Mutating a minibinder against a pyridoxamine 5'-phosphate oxidase family protein

The target is a pyridoxamine 5'-phosphate oxidase family protein from Bacteroidota, possibly a single domain of it.

Target sequence: MIGELNEEEIEQMLHSQVVGRIGCYAEGRVYVVPITYAYDGQYVYGYTLEGQKIAMMRQNPTICFEIDQFENMFNWKSVIMQGIFEELSGEDQSQAASVMKNRVMPFLQEEHQQVIYRINLVSKSGRFEKK

Starting minibinder: NDEENKRKILAEALIAIYEAVKAYGGLNLTPEELEEIAELGKKAVEDYTKEHGLDYEKYSYLWPMALSAILVFFLGQKL

Predicted structure:
């Protein structure tokens, strides 16, 4: 059976996965990279060093975020989301770091040149197959 | 409480794998080093489930998940 995930199923996916993909676009280039993330029910958070994805998302914060769970060809779920990148500082950065540390990066320590960011999810669409 | 178990087990595997990857110098891992790291992640889940009377097989998927998260974290730092 192939169908659409409802809101509750999409939320479950966001809470249960730890790796996703960001698609970004700037100056005629499309760039897709995997990220390790944490979700707090509202925002997707990430932590990375300076690099190509951050440079592009600062220039154009409109992004696509994708997560999936693939068991086999007949049992899978996928969620594709439109989002807005936001680089964090101050208290927002501290709160995001706490979420990341508690969920996916218990080893997280403050390091030089780190970028802590969030994604404001504008829309979500989920599909599945189950046999 | 099952969700709390998942979080704690995942955290144990994440810590074990992260420390191992860092000890090997990060991204230039040999296949043999990757196997050792994977075994450390597996052992973290085995040890936690044994210590707390939990069914290893119910939670065993968490160590490959932790491995993916750590590898993506280190690889993604340069992207």
């Amino acid at each position: 059976m192939i169908g659409e995930l409802n809101e509750e199923e999409i939320e479950q996916m966001l809470h249960s996965q730890v790796v996703g993909r960001i698609g970004c676009y700037a100056e005629g280039r499309v760039y897709v990279v995997p990220i390790t993330y944490a979700y707090d029910g509202q925002y997707v958070y990430g932590y990375t060093l300076e690099g190509q994805k951050i440079a592009m998302m600062r220039q154009n914060p409109t992004i696509c975020f994708e997560i999936d769970q693939f068991e086999n060809m007949f049992n899978w779920k996928s969620v594709i989301m439109q989002g807005i990148f936001e680089e964090l500082s101050g208290e927002d950065q501290s709160q995001a770091a706490s979420v990341m540390k508690n969920r996916v990066m218990p080893f997280l320590q403050e390091e030089h040149q780190q970028v802590i960011y969030r994604i404001n999810l504008v829309s979500k669409s989920g599909r599945f197959e189950k046999k | 409480n099952d969700e709390e178990n998942k979080r704690k087990i995942l955290a144990e595997a994440l810590i074990a794998i992260y420390e191992a990857v860092k000890a090997y110098g990060g991204l230039n891992l040999t296949p043999e080093e990757l196997e050792e790291i994977a075994e450390l992640g597996k052992k973290a889940v085995e040890d936690y489930t044994k210590e707390h009377g939990l069914d290893y097989e119910k939670y065993s998927y968490l160590w490959p998940m932790a491995l993916s998260a750590i590898l993506v974290f280190f690889l993604g730092q340069k992207l």

All structures and binding changes here are computed predictions, not measurements.

1. The first design carries Phe73Leu. In the binder's third helix, Phe73 rests against the target's Tyr47, Met105 and Phe107. Introduce this mutation and what you get is essentially no shift in predicted binding. Leucine loses Tyr47 but keeps Met105 and Phe107, and its backbone hydrogen-bonds to the target's Thr36. A fairly long nonpolar side chain seems sufficient here, even without a ring. The starting sequence remains the working design.

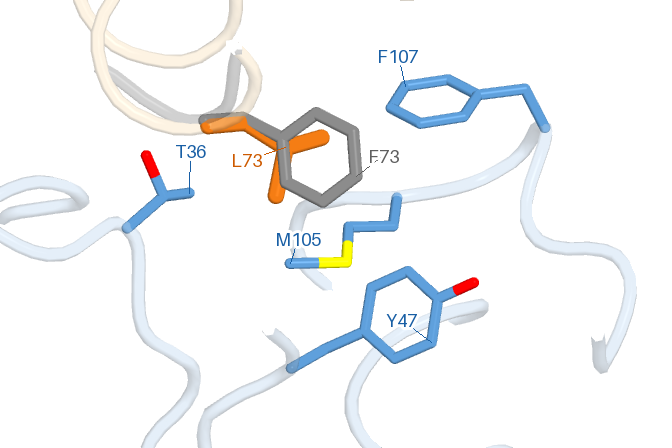
Phe73Leu, with the old side chain in gray, the new one in orange, and the target's Thr36, Tyr47, Met105 and Phe107 in blue. Here and below, any dashes link polar atoms that lie close in one sampled model; only those that persist from model to model count as bonds in the text.

2. Next comes Gln77Arg, near the end of the same helix. Gln77 lies against the target's Thr48 and Leu49 and hydrogen-bonds to the backbone of Tyr47 and Leu49. Incorporating arginine is predicted to boost affinity. It stays against Thr48 and Leu49, bonds to both through its own backbone, and forms a salt bridge with the target's Glu111, while the binder's Gly76 loses its bond to Thr48. The gain probably comes from a long side chain that keeps the packing and brings a positive charge to the acid. Gln77Arg enters the working design.

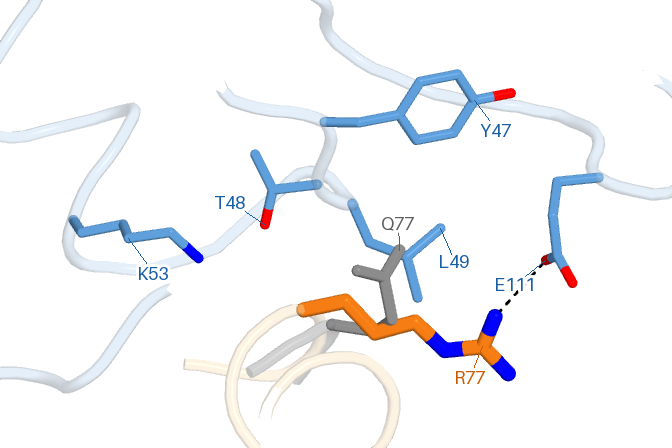
Gln77Arg beside the target's Tyr47, Thr48, Leu49, Lys53 and Glu111.

3. Ala69Phe enlarges a third-helix residue that touches the target's Val18 and makes a backbone hydrogen bond to its Thr36. Per the model, binding moves sharply downward relative to the working design. No reliable placement of the binder emerges, so there are no new contacts to interpret. Plausibly, the helix passes too close to the target here to fit a ring. Ala69 stays.

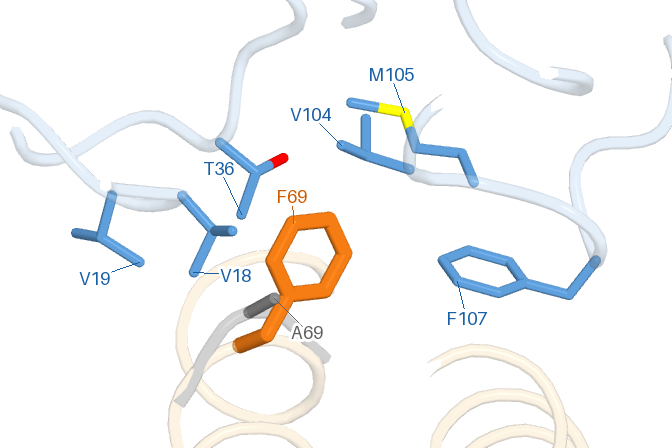
Ala69Phe with the target's Val18, Val19, Thr36, Val104, Met105 and Phe107.

4. Here Leu10Asn is examined, in the binder's first helix, where Leu10 only grazes the target's Val18 and Arg103. Predicted binding is greatly diminished, and the model cannot settle on a bound arrangement. Such light contacts do not explain the loss. Asparagine is polar and a poor helix former, so it may unsettle the binder itself. Leu10 is retained.

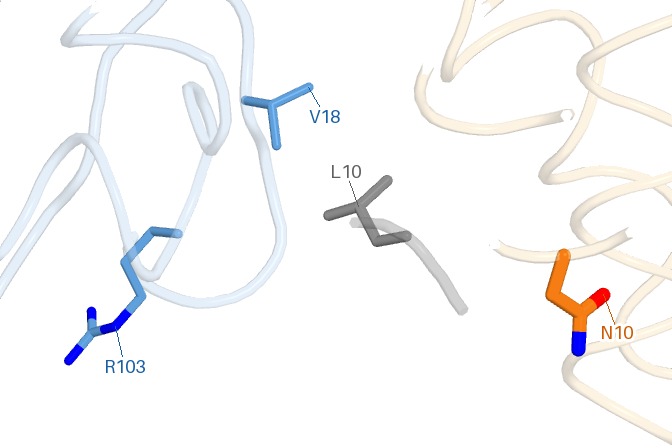
Leu10Asn, laid onto the earlier design's pose, near the target's Val18 and Arg103.

5. One turn along, Leu14Ser replaces a side chain that leans on Val104 and Pro106 of the target. The mutation leaves the minibinder a stronger predicted binder. Serine only brushes Val104, Pro106 and Phe107, but the binder's Leu10 now meets the target's Val104, and its Phe73 reaches the target's Leu108. Removing bulk may let this target segment settle better against both helices: a contact can exist without being the best use of the space. Leu14Ser joins Gln77Arg in the working design.

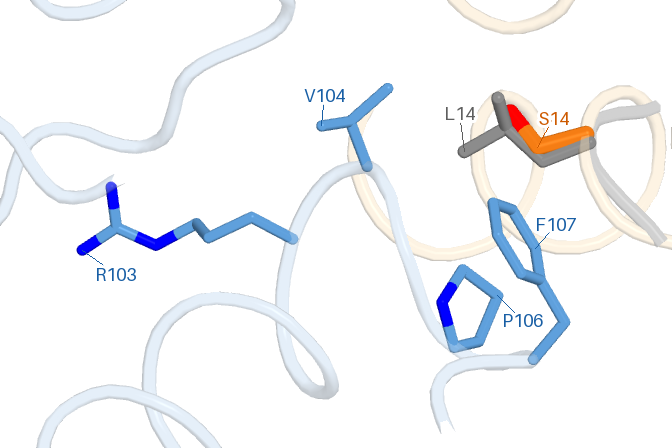
Leu14Ser facing the target's Arg103, Val104, Pro106 and Phe107.

6. Ala69Phe returns, now alongside Ser14, with Ala69 still touching the target's Val18 and bonding to its Thr36. With phenylalanine in place, the target is predicted to be engaged far worse than by the working design. This time the ring can be placed, against the target's Val18, Thr36, Val104, Met105 and Phe107, and the binder's Val72 also meets Thr36. However, binder residues 69 and 73 lose their backbone bonds to Thr36, while Leu10 and Met65 part from the target's Val104 and Val18, respectively. The ring probably acts as a wedge, gaining contacts at its neighbors' expense. Alanine is kept.

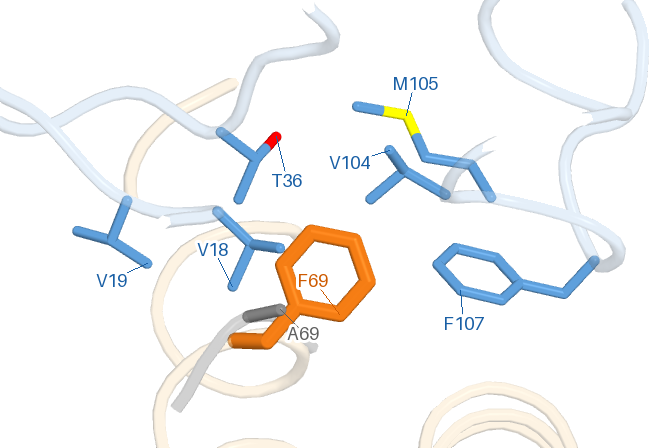
Ala69Phe in the Ser14 background, with the target's Val18, Val19, Thr36, Val104, Met105 and Phe107.

7. Leu79Gln alters the binder's last residue, whose side chain lies on the target's Val33 and whose backbone bonds to Tyr31, Gln52 and Lys53. Introduce glutamine and the result is a steep decline in predicted binding. It keeps all those contacts, so they alone cannot explain the drop. One possibility is that covering nonpolar Val33 with a polar amide costs hydration and returns little. The working design keeps Leu79.

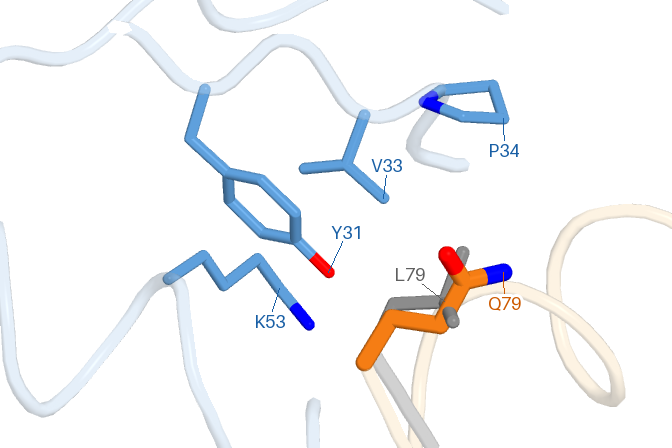
Leu79Gln next to the target's Tyr31, Val33, Pro34 and Lys53.

8. Gly76Glu adds a side chain late in the third helix, where glycine offers just a backbone hydrogen bond to the target's Lys53. Incorporating it is expected to raise affinity. Glutamate keeps that bond, lies against the target's Ile35, hydrogen-bonds to the backbone of Thr36 and forms a salt bridge with Lys53. These gains apparently outweigh the binder's Leu10 leaving the target's Val104 and its Arg77 leaving Thr48. A carboxylate suits the spot because it can both accept a hydrogen bond and balance the lysine's charge. The working design is now Leu14Ser + Gly76Glu + Gln77Arg.

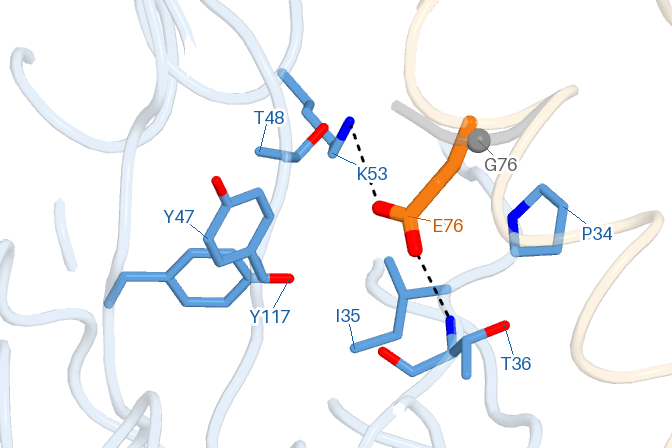
Gly76Glu among the target's Pro34, Ile35, Thr36, Tyr47, Thr48, Lys53 and Tyr117.

9. Glu76Ala trims the side chain that reaches the target's Ile35, Thr36 and Lys53 down to a methyl group. Per the model, binding falls far below that of the working design. Alanine touches the target's Pro34 and keeps the backbone bond to Lys53, but the salt bridge and the bond to Thr36 are gone. The binder's Phe73 also loses the target's Met105 and Leu108, suggesting that glutamate helps seat the whole helix. Glu76 stays.

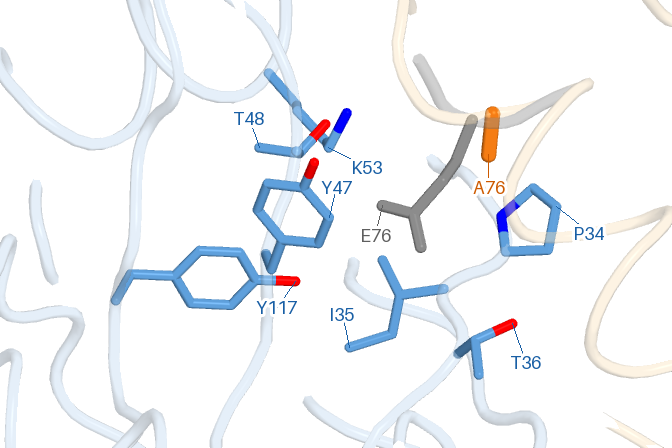
Glu76Ala with the target's Pro34, Ile35, Thr36, Lys53 and nearby residues.

10. Here Glu76Leu is examined, putting a hydrocarbon of similar size where glutamate meets the target's Ile35, Thr36 and Lys53. Computed binding is severely weakened, and no trustworthy complex is found. Leucine can neither pair with the lysine nor accept a hydrogen bond through its side chain, so filling the space seems insufficient. The mutation is dropped.

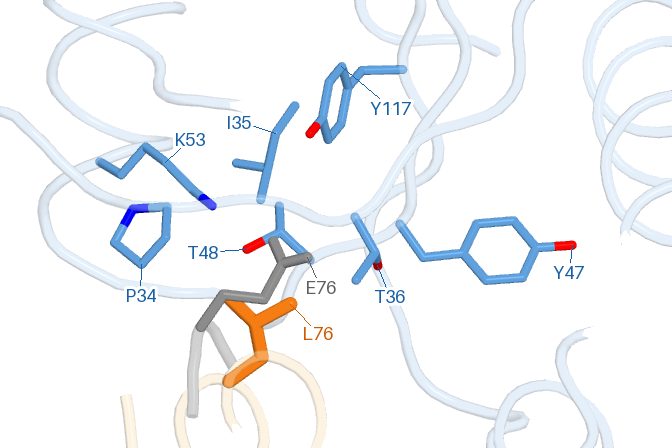
Glu76Leu near the target's Pro34, Ile35, Thr36, Tyr47 and Lys53.

11. Glu76Val offers a shorter, branched side chain in place of the same links to the target's Ile35, Thr36 and Lys53. It leaves the design a much weaker predicted binder, again with no dependable position on the target. Valine lacks the carboxylate too, and branching close to the backbone may add strain in a helix. Glutamate remains.

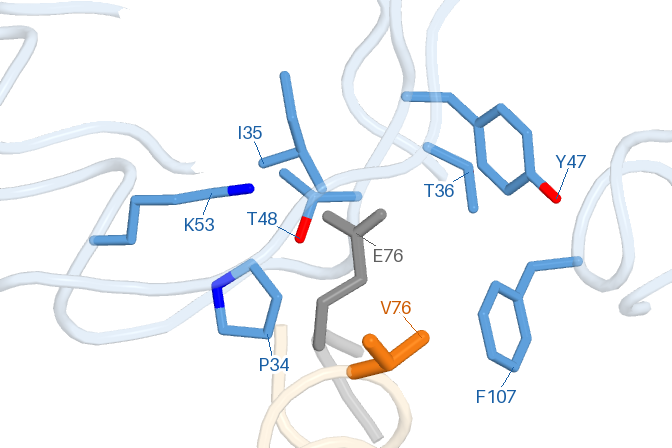
Glu76Val near the target's Pro34, Ile35, Thr36, Lys53 and Phe107.

12. Arg7Gly removes a first-helix side chain that only skims the target's Asn102 and Arg103. With glycine in place, the target is engaged worse in the prediction than by the working design. Gly7 makes no lasting contact, although the binder's Arg77 gains one with the target's Tyr47. The faint contacts lost say little about why, but glycine's flexibility may loosen the helix. Arg7 is kept.

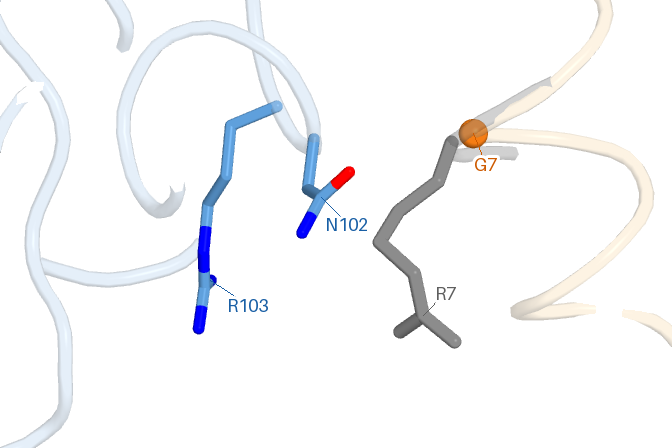
Arg7Gly opposite the target's Asn102 and Arg103.

13. Leu79Phe revisits the terminal residue, which covers the target's Val33 and bonds through its backbone to Tyr31, Gln52 and Lys53. Introduce phenylalanine and you get about the same predicted binding. It keeps Val33 and the bonds to Gln52 and Lys53, and trades the bond to Tyr31 for packing against it. Taken with Leu79Gln, this suggests that nonpolar character matters more here than exact shape. The working design is unchanged.

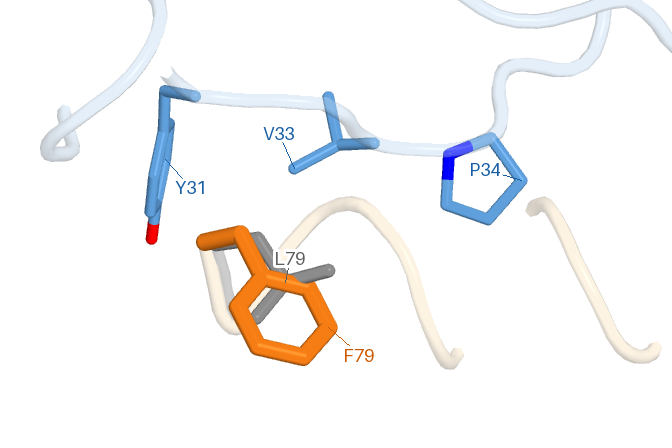
Leu79Phe beside the target's Tyr31, Val33 and Pro34.

14. Glu76Asn substitutes a shorter, neutral amide for the acid that engages the target's Ile35, Thr36 and Lys53. Incorporating it is predicted to reduce affinity greatly. Asparagine lies against the target's Val33 and Pro34 and keeps the backbone bond to Lys53, but loses Ile35, Thr36 and the salt bridge. New backbone bonds from the binder's Arg77 to the target's Thr48 and Leu49, and a contact between the binder's Lys78 and that leucine, do not compensate. Polarity alone seems inadequate without glutamate's reach and charge, and Glu76 stays.

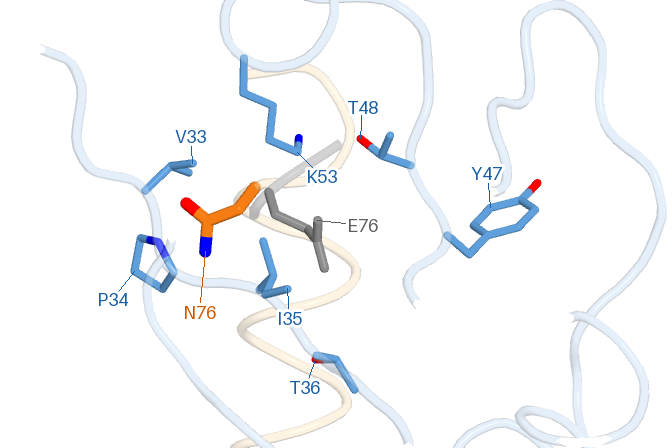
Glu76Asn with the target's Val33, Pro34, Ile35, Thr36, Lys53 and nearby residues.

15. Lys6Glu reverses a charge in the first helix, at a residue with no persistent target contact. Per the model, binding moves neither clearly up nor down. Glutamate also stays clear of the target, though the binder's Leu10 now rests against the target's Arg103. The position probably faces solvent, where either charge is comfortable. The mutation is not carried forward.

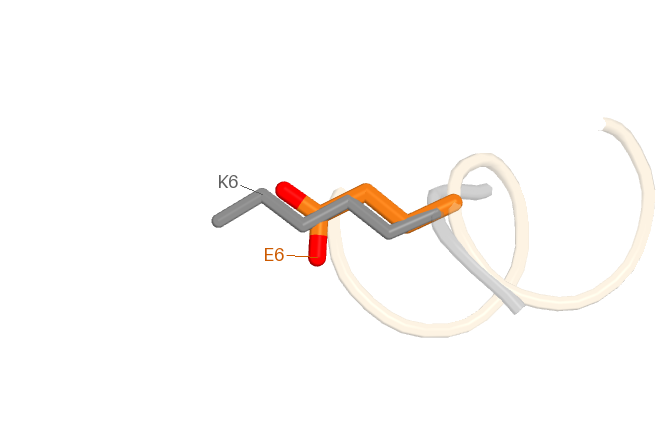
Lys6Glu, with no target residue close enough to be drawn.

16. Here Phe73Val is examined. Phe73 now contacts the target's Met105, Phe107 and Leu108, and its backbone bonds to Thr36. Predicted binding is strongly diminished by the mutation. Valine touches Thr36 and Phe107 but loses Met105, Leu108 and the backbone bond. The binder's Arg77 also gives up its salt bridge to the target's Glu111, hydrogen-bonding to Tyr47 instead. Leucine, tolerated in the starting design, still reached Met105, so valine is probably too short for this nonpolar patch. Phe73 is retained.

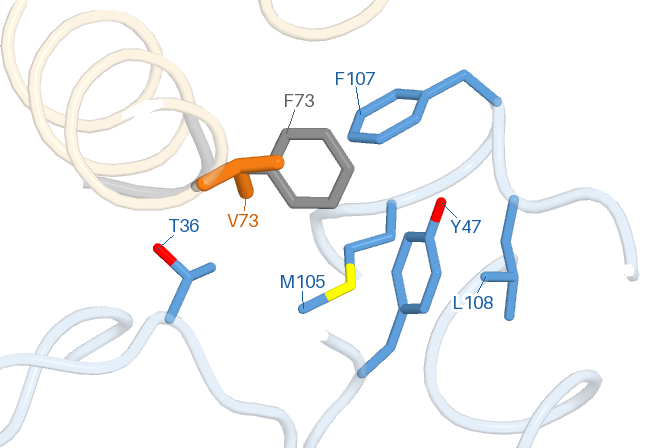
Phe73Val with the target's Thr36, Tyr47, Met105, Phe107 and Leu108.

The best design overall is Leu14Ser + Gly76Glu + Gln77Arg, which has a confidently modelled interface and is predicted to bind far better than the starting design.

Final sequence: NDEENKRKILAEASIAIYEAVKAYGGLNLTPEELEEIAELGKKAVEDYTKEHGLDYEKYSYLWPMALSAILVFFLERKL

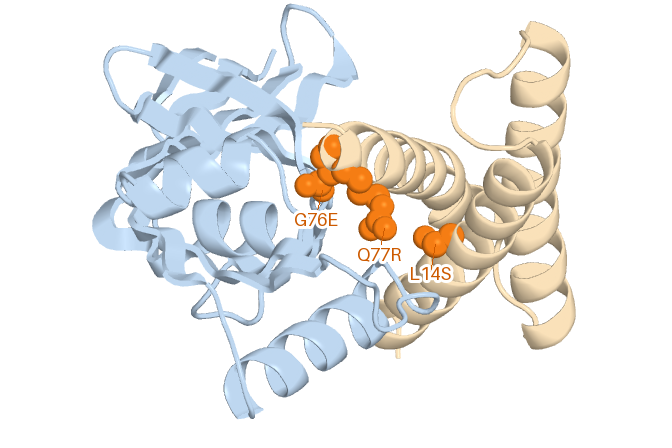
The final complex, with the target in pale blue, the binder in pale orange, and side chains that differ from the start as orange spheres.

Against this target, the predictions favor an interface carried mainly by the binder's third helix and terminus. Position 76 wants glutamate, reaching the target's Lys53 and Thr36 backbone, and position 77 wants arginine, facing its Glu111. Position 73 needs a long nonpolar side chain for the target's Met105 and Phe107, and position 79 needs one for its Val33; phenylalanine or leucine serves at either. Small residues are favored at 69, close to the target's Val18 and Thr36, and at 14, where serine is preferred to leucine. The binder's Met65 and Val72 contact the target's Val18 and Val19, respectively, while Ile15, Tyr18 and Ile70 cover its Pro106 and Phe107, though none of these binder positions was varied.

The predictions argue against a ring at binder position 69, valine at 73, a neutral replacement for Glu76, and glutamine at 79. They also disfavor glycine at 7 and asparagine at 10, poor helix formers that prove costly even where the binder scarcely meets the target.